# Fitting a minibinder to a DUF1798 protein

The surface this binder covers is mostly helical, a stretch of phenylalanine, methionine, tyrosine and aliphatic side chains with charged residues among them. It belongs to a DUF1798 domain-containing protein from Paraliobacillus. The 89-residue minibinder meets it with its second and sixth helices.

Target sequence: MTVKELTIELKETLNQLKDNYFHQDKPENKRDLTFFTYVKEATGPVFQLVEQWEVHTAEEVKKRTLRIHPQQVVSTRENVELLLMHSYYIDVKENRYMNLYNSVMYVLDIILDDLK

Starting binder: GDEELLAELKEHPELFEEVKEKLVEAVEGSPELAEFLKEGGYPVEDPAALRRYFKENPKAAVSAMGKVFPKSPFLKAEVKALWRELQAQ

A model of the two together, with the target as the first chain:
């Protein structure tokens, strides 16, 4: 998949995570093995997607195809991983969630603009 | 990186204890991780034995975390999120 295709898919995935954050109850017992297994299975494909996105995007930054800094790629991968946890498992206040979400979306939108 | 995360765990006993439990749970839920640590000499056949071993051997627990984090993005992300929320309080 191209960086453009990966970035579009990542944006769609993050939108789904946000819907999950707002509409899905977090468990009272974080050690519920059934819920833990569900979260692990649901998030596995996203970990793979953001890893592929990071590798391909870092290559395009190195080629100077994209105007973002290499550290923005690294921090965006890390922020996506935090959004994964906060969407399902380790709760956070809405303003903190949305600040993180908006920071990631900002970088992804710059990338898509550069690849038009 | 991983080294910064491991250093923070050493500095925060409450986080360190929670991460030890998360590591035991990850090994219990993953035969691949269990086999990996078994090769490193950890008592992985019984979660209670592993918990006791980590309690008695804190350095071995830190070493196990360092070996497992690259193999389990989920566990590492879980630990990072726990760390950041503790810092926010």
């Amino acid at each position: 998949m191209t960086v453009k295709e990966l970035t579009i898919e990542l944006k769609e995935t993050l939108n789904q995570l946000k819907d999950n954050y707002f509409h899905q109850d977090k468990p009272e017992n974080k050690r519920d093995l059934t819920f833990f297994t569900y979260v692990k299975e649901a998030t596995g494909p996203v970990f793979q997607l953001v890893e592929q996105w990071e590798v391909h995007t870092a290559e395009e930054v190195k080629k100077r195809t994209l105007r973002i800094h290499p550290q923005q790629v690294v921090s965006t991968r890390e922020n996506v991983e935090l959004l994964l946890m906060h969407s399902y498992y380790i709760d956070v206040k809405e303003n903190r969630y949305m600040n993180l979400y908006n920071s990631v979306m900002y970088v992804l939108d710059i990338i898509l603009d550069d690849l038009k | 990186g991983d080294e910064e995360l491991l250093a923070e765990l050493k500095e925060h006993p409450e986080l360190f204890e929670e991460v030890k439990e998360k590591l035991v749970e990850a090994v219990e839920g993953s035969p691949e991780l269990a086999e990996f640590l078994k090769e490193g000499g950890y008592p992985v056949e019984d979660p209670a034995a592993l918990r006791r071993y980590f309690k008695e051997n804190p350095k071995a627990a830190v070493s196990a975390m360092g070996k497992v984090f690259p193999k389990s993005p989920f566990l590492k992300a879980e630990v990072k999120a726990l760390w950041r929320e503790l810092q926010a309080q």

All structures and binding outcomes here are computed, not measured. Each step modifies the best design so far, and substitutions carry forward only when predicted binding improves.

## Step 1: K22→F, P58→K and F74→A

If a variant with K22→F, P58→K and F74→A were built, would it bind better than the starting design?

Prediction: Probably not; it would fall far short.

Binder F74 originally nestles among target F36, V39, K40, F47 and M85. Binder K22 hydrogen-bonds to target Y89, while P58 has no lasting partner. The variant cannot be placed reliably on the target. Losing the F74 ring is a plausible cause, but the three substitutions cannot be judged separately.

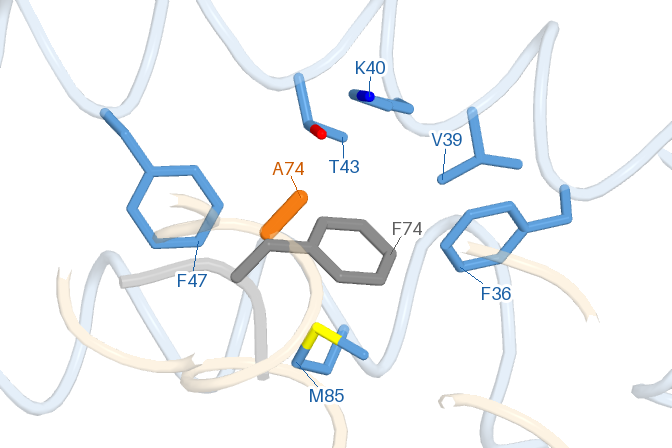
F74→A beside target F36, F47 and M85, with the old side chain gray, the new one orange and target residues blue. Each close-up shows one of several predicted models, with close polar atoms joined by dashes; the text counts only contacts that most of the models share.

## Step 2: G29→Q

What consequence does G29→Q have for binding?

Prediction: Binding becomes weaker.

Binder G29, in helix 2, only grazes target K40. With glutamine, the binder's placement becomes uncertain. There may be little room for a long side chain here, though such a faint contact explains little.

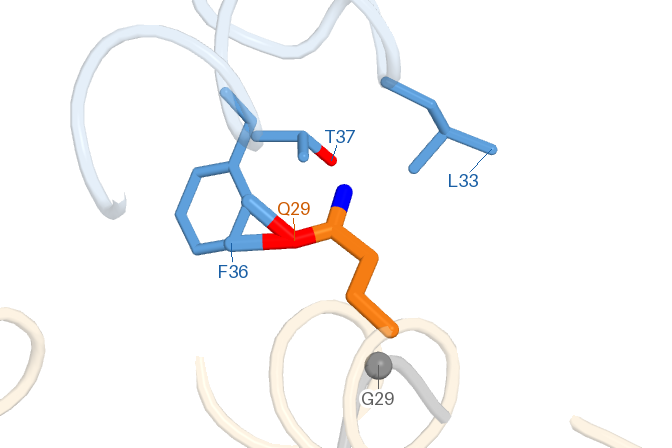
G29→Q with target L33, F36 and T37.

## Step 3: F74→Y

What does F74→Y do to the interaction?

Prediction: It loosens the interaction.

Tyrosine adds just a hydroxyl to the helix 6 ring that lies against target F36, V39, F47 and M85, yet no dependable binding arrangement emerges. A buried hydroxyl needs a hydrogen-bond partner, which these oily surroundings probably fail to supply.

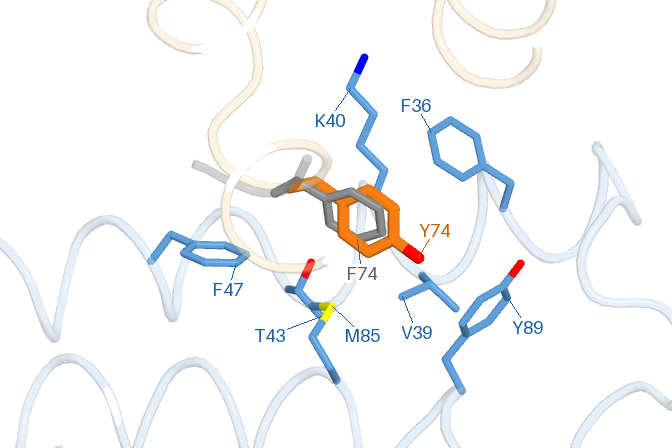
F74→Y among target F36, V39, F47 and M85.

## Step 4: A77→Q

How would you describe the impact of A77→Q on binding?

Prediction: Negative, most likely.

Binder A77, in helix 6, rests its methyl group on target F47 and M85. The glutamine variant has no well-defined position on the target, perhaps because a polar amide is a poor match for those nonpolar neighbors.

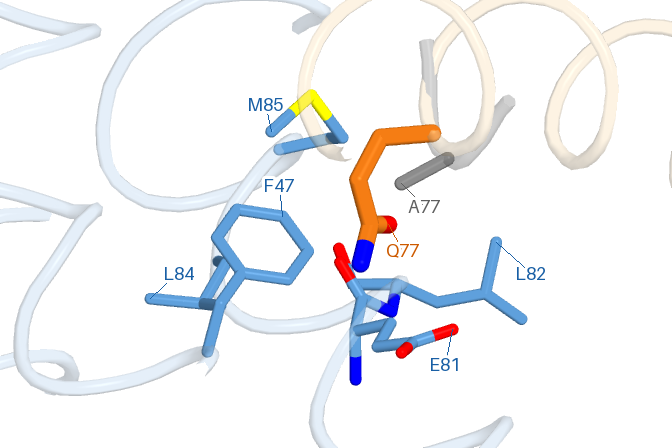
A77→Q, overlaid on the earlier design's pose, with target F47, E81 and M85.

## Step 5: R84→K

How does the R84→K variant bind compared with the best design so far?

Prediction: It binds about equally well.

In helix 6, arginine and lysine both lean on target L82. Each offers a long carbon stem and a positive tip, which may make them interchangeable here. The starting design stays in place.

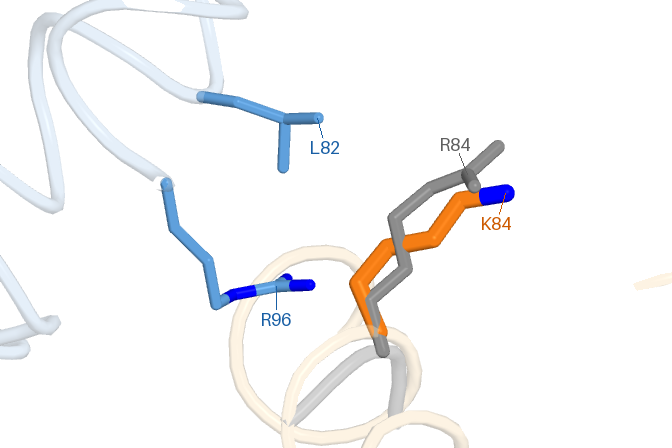
R84→K near target L82 and R96.

## Step 6: E78→L

Does E78→L improve or worsen binding?

Prediction: It improves binding greatly.

Binder E78, in helix 6, touches target Y89 and hydrogen-bonds to it. Leucine gives up that bond but fits against target F36, M85, Y89 and I90. Binder E25 and A26 also meet target F36, although E25 loses its salt bridge to target R31.

Burying a carboxylate means stripping away its water, a cost the hydrogen bond probably does not repay. Leucine covers nonpolar surface without that penalty. E78→L carries forward.

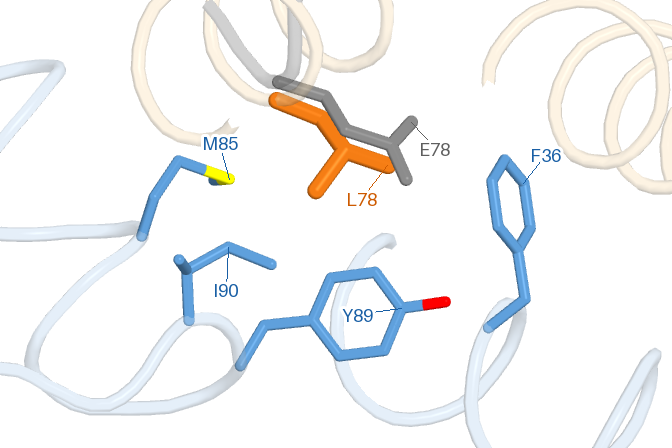
E78→L with target F36, M85, Y89 and I90.

## Step 7: F74→P

Would an F74→P variant beat the best design so far at binding?

Prediction: Probably not; it would trail by a wide margin.

Proline keeps the contact with target F47 but leaves behind F36, V39, K40 and M85. Helix 2 also loses contacts with target L33, F36 and Y89, though binder E85 gains packing against target R96. Proline likely leaves the ring's space unfilled, and it may distort helix 6.

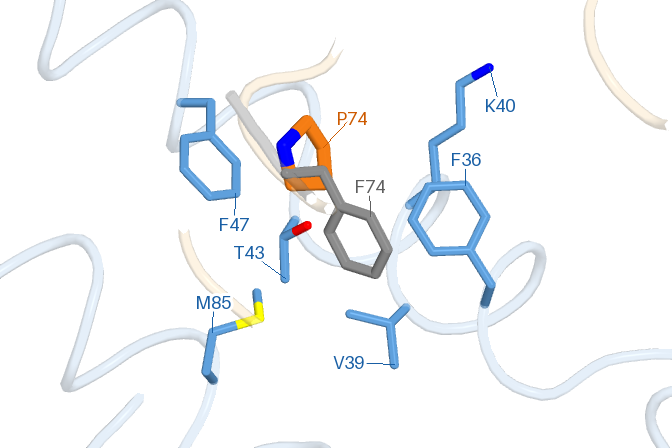
F74→P beside target F36, V39, F47 and M85.

## Step 8: E18→L

What happens to binding with E18→L?

Prediction: Binding weakens.

Neither glutamate nor leucine at this helix 2 position touches the target consistently, so the contacts do not explain the loss.

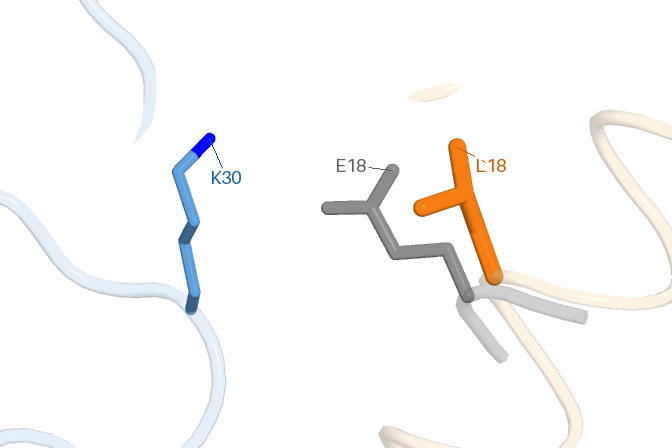
E18→L with target K30.

## Step 9: A81→W

What does A81→W do to the interaction with the target?

Prediction: It loosens it severely.

Binder A81 sits in helix 6 against target M85 and I90. With tryptophan, the complex has no trustworthy arrangement. Alanine probably lets the helix approach closely, whereas a bulky double ring would hold it away. A hydrophobic side chain still has to fit.

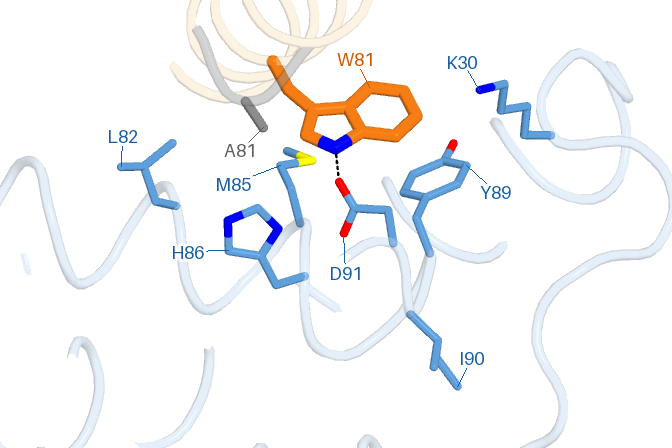
A81→W among target M85, H86, Y89 and I90.

## Step 10: E25→L

What is the impact of E25→L on binding?

Prediction: Strongly positive, most likely.

Binder E25, in helix 2, lies against target F36 and has lacked its salt bridge since step 6. Leucine keeps the F36 contact and extends to target R31 and L33. This broader, less polar packing appears to outweigh a lost hydrogen bond between binder K22 and target Y89. E25→L joins E78→L in the best design so far.

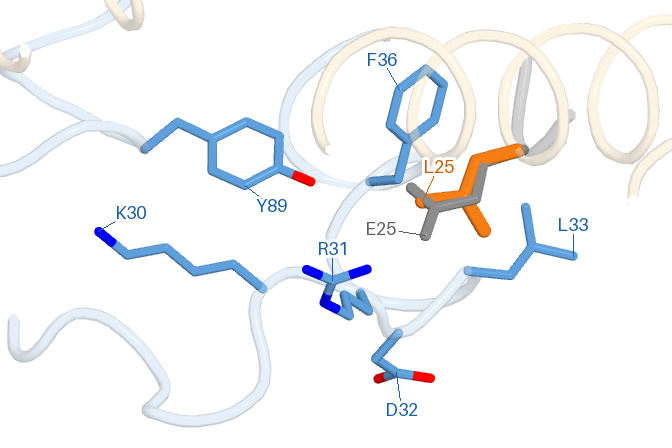
E25→L with target R31, L33 and F36.

## Step 11: E21→D

How does the E21→D variant compare with the best design so far?

Prediction: It binds much the same.

Binder E21, in helix 2, rests against target R31, and the shorter aspartate forms a salt bridge with it instead. The trade seems even, and E21 stays.

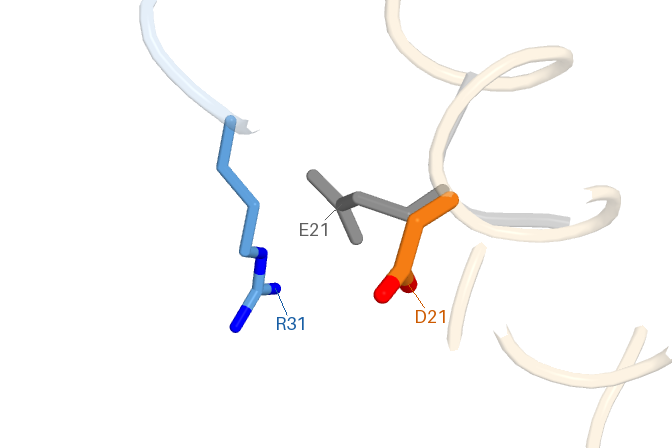
E21→D beside target R31.

## Step 12: A26→V

Does A26→V help or hurt binding?

Prediction: It hurts binding.

Both alanine and valine touch target F36, so the contacts offer no explanation. One possibility is that valine's branch, right next to the backbone, sits awkwardly in helix 2.

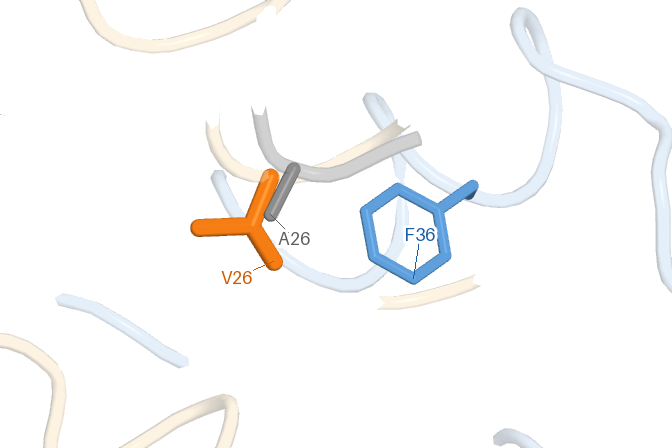
A26→V next to target F36.

## Step 13: L78→E

If the L78→E variant were made, would it outdo the best design so far?

Prediction: Probably not; it would bind far more weakly.

Restoring glutamate retains contact with target M85 and Y89 but gives up F36 and I90. Binder K22 and A26 also come away from target F36. Binder K22 regains its hydrogen bond to target Y89, and A77 meets target M85, apparently without making up the difference. The reversal supports step 6, and leucine stays.

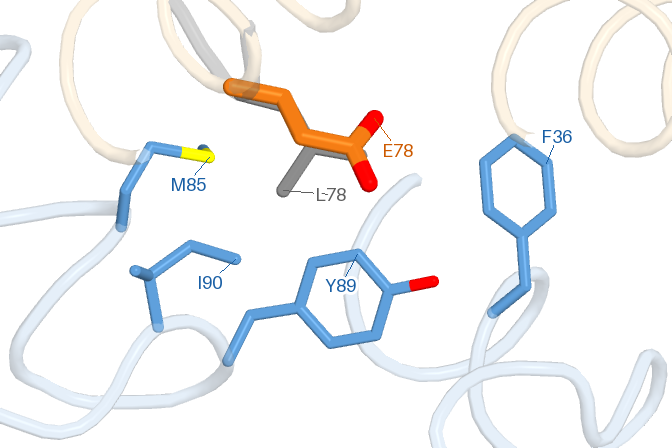
L78→E with target F36, M85, Y89 and I90.

## Step 14: A26→F

What consequence does A26→F have for binding?

Prediction: Essentially none.

Like alanine, phenylalanine touches target F36, and it also reaches target K40. Binder E18 and K22 gain hydrogen bonds to target N29, while other contacts with target K30, R31 and F36 disappear. Since a large ring is tolerated, valine's trouble probably lies in shape more than size. A26 is kept.

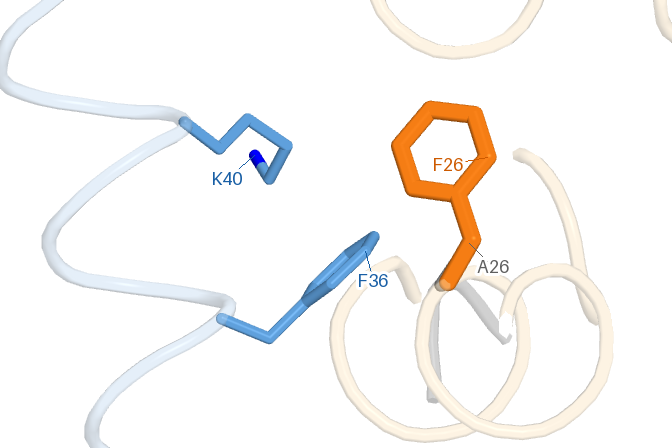
A26→F beside target F36 and K40.

## Step 15: E21→Y, K22→E and L82→V

What do E21→Y, K22→E and L82→V together do to the interaction?

Prediction: They tighten it.

In helix 2, binder K22 lies against target F36 and Y89 and hydrogen-bonds to the backbone of target K30. Glutamate drops that bond but keeps both aromatic contacts, adding a hydrogen bond to target Y89 and both packing and a salt bridge with target R31. Binder Y21 and V82 keep their predecessors' partners, target R31 and I90 respectively. Elsewhere, binder E18 gains a backbone hydrogen bond with target R31 and binder A77 meets target M85, while binder L78 leaves target F36.

Replacing a positive charge with a negative one beside an arginine is an appealing explanation, but no variant isolates it. All three substitutions carry forward.

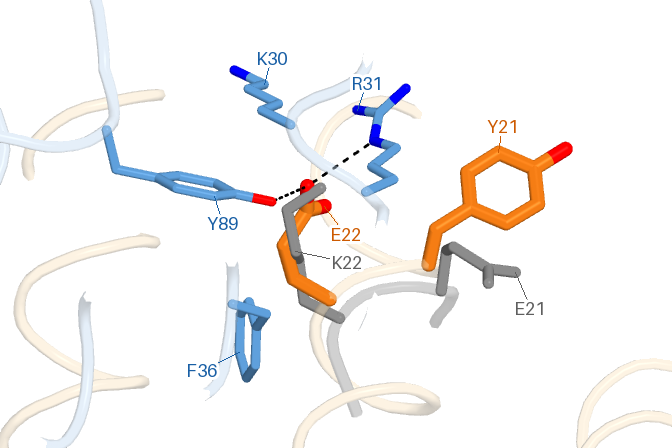
K22→E and E21→Y with target K30, R31, F36 and Y89.

## Step 16: P73→A

How would you describe the effect of P73→A on binding?

Prediction: Strongly negative, most likely.

Alanine touches target F47 just as proline does. The losses appear over in helix 2, where binder E18 and E22 let go of target R31. Proline's rigid ring may shape helix 6 in a way that positions the whole binder, though the local contacts cannot establish that.

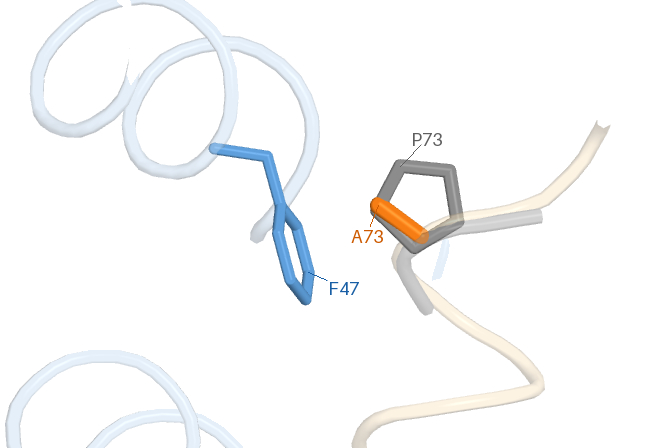
P73→A next to target F47.

## Step 17: A88→Q

How does the A88→Q variant bind relative to the best design so far?

Prediction: About as tightly.

Near the end of helix 6, binder A88 just brushes target R96. Glutamine makes fuller contact, but other interactions lapse, including the salt bridge from binder K80 to target E78. Gains and losses may cancel, and alanine stays.

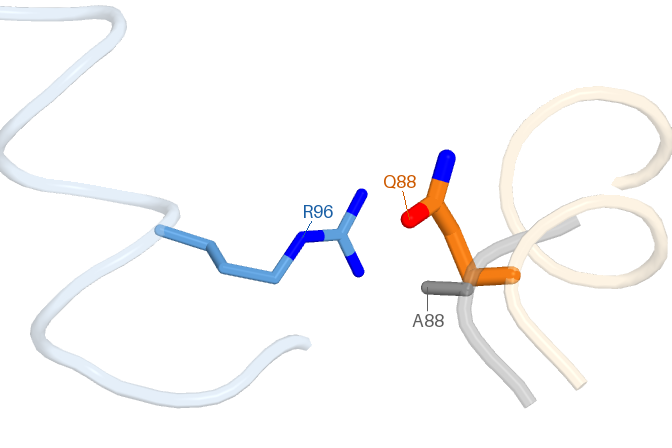
A88→Q beside target R96.

## Step 18: A77→L

Does A77→L improve or worsen binding?

Prediction: Neither; it looks neutral.

Leucine keeps alanine's contacts with target E81 and M85 but loses target F47, as do binder P73 and F74. New polar links join binder K80 to target E81 and binder E85 to target H86. Leucine is not adopted, but its tolerance suggests that glutamine's problem, in an earlier design, is polarity more than bulk.

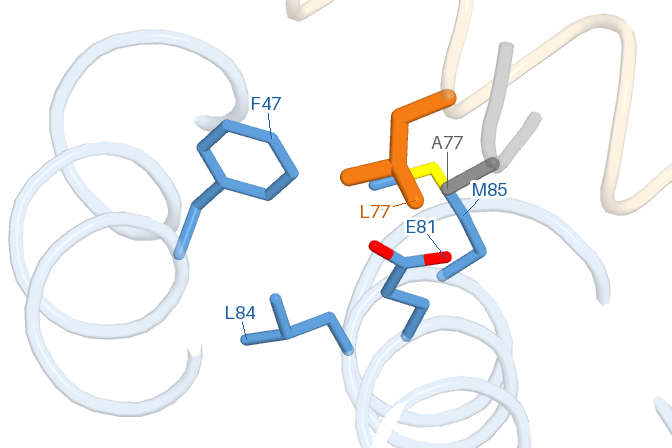
A77→L with target F47, E81, L84 and M85.

## Step 19: E28→K

Would an E28→K variant bind better than the best design so far?

Prediction: Probably not; it would fall short.

Either side chain at this helix 2 position rests on target L33. Farther off, binder R84 loses a hydrogen bond to the backbone of target R96. Added positive charge may be unwelcome near the target's basic loop, but the contacts show no direct repulsion.

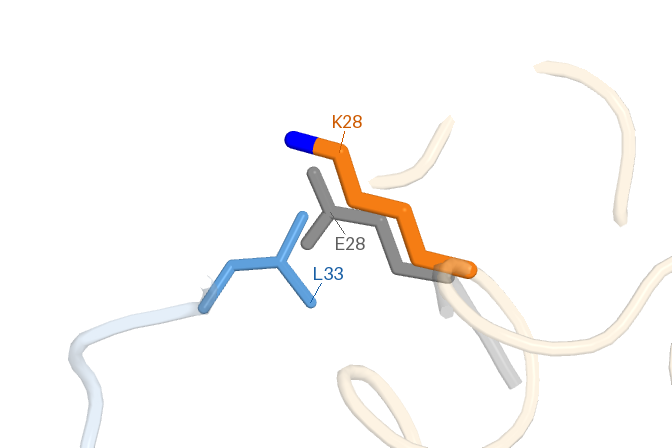
E28→K beside target L33.

## The resulting design

The best design overall comes from step 15 and carries E21→Y, K22→E, E25→L, E78→L and L82→V. It is predicted to bind far better than the start, with a confidently modelled interface.

Final binder: GDEELLAELKEHPELFEEVKYELVLAVEGSPELAEFLKEGGYPVEDPAALRRYFKENPKAAVSAMGKVFPKSPFLKALVKAVWRELQAQ

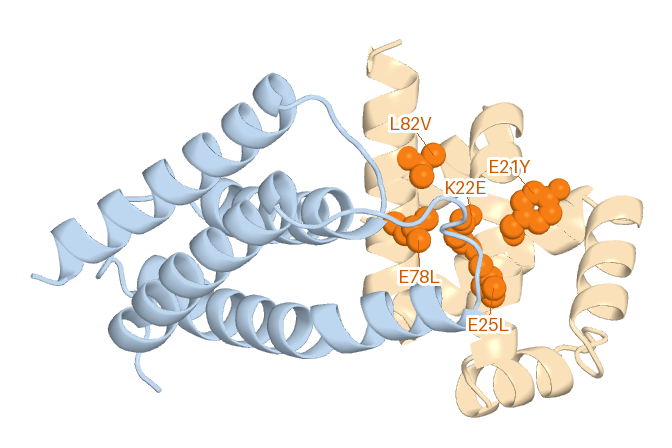
The final complex, with the target pale blue, the binder pale orange and side chains that differ from the start as orange spheres.

## What this target wants from a binder

The predictions favor a well-fitted hydrophobic center. Binder position 74 does best with phenylalanine, spanning target F36, V39, F47 and M85. Leucine is strongly preferred to glutamate at binder position 78, against target M85, Y89 and I90, and at position 25, against target R31, L33 and F36. Binder P73 and the small A81 are worth preserving.

Around that center, the predictions favor binder E22 paired with target R31 and Y89, accompanied by binder Y21 and V82, although these are supported only as a group. There is some freedom too: binder position 26 accepts alanine or phenylalanine, 77 alanine or leucine, 84 arginine or lysine, and 88 alanine or glutamine.

On the binder, the predictions argue against polar groups at 74 and 77, proline at 74, a bulky ring at 81, valine at 26 and glutamine at 29. They also favor keeping glutamate over leucine at 18 and over lysine at 28. Trading charge for a hydrophobic side chain is expected to pay where the target offers nonpolar surface and room to reach it.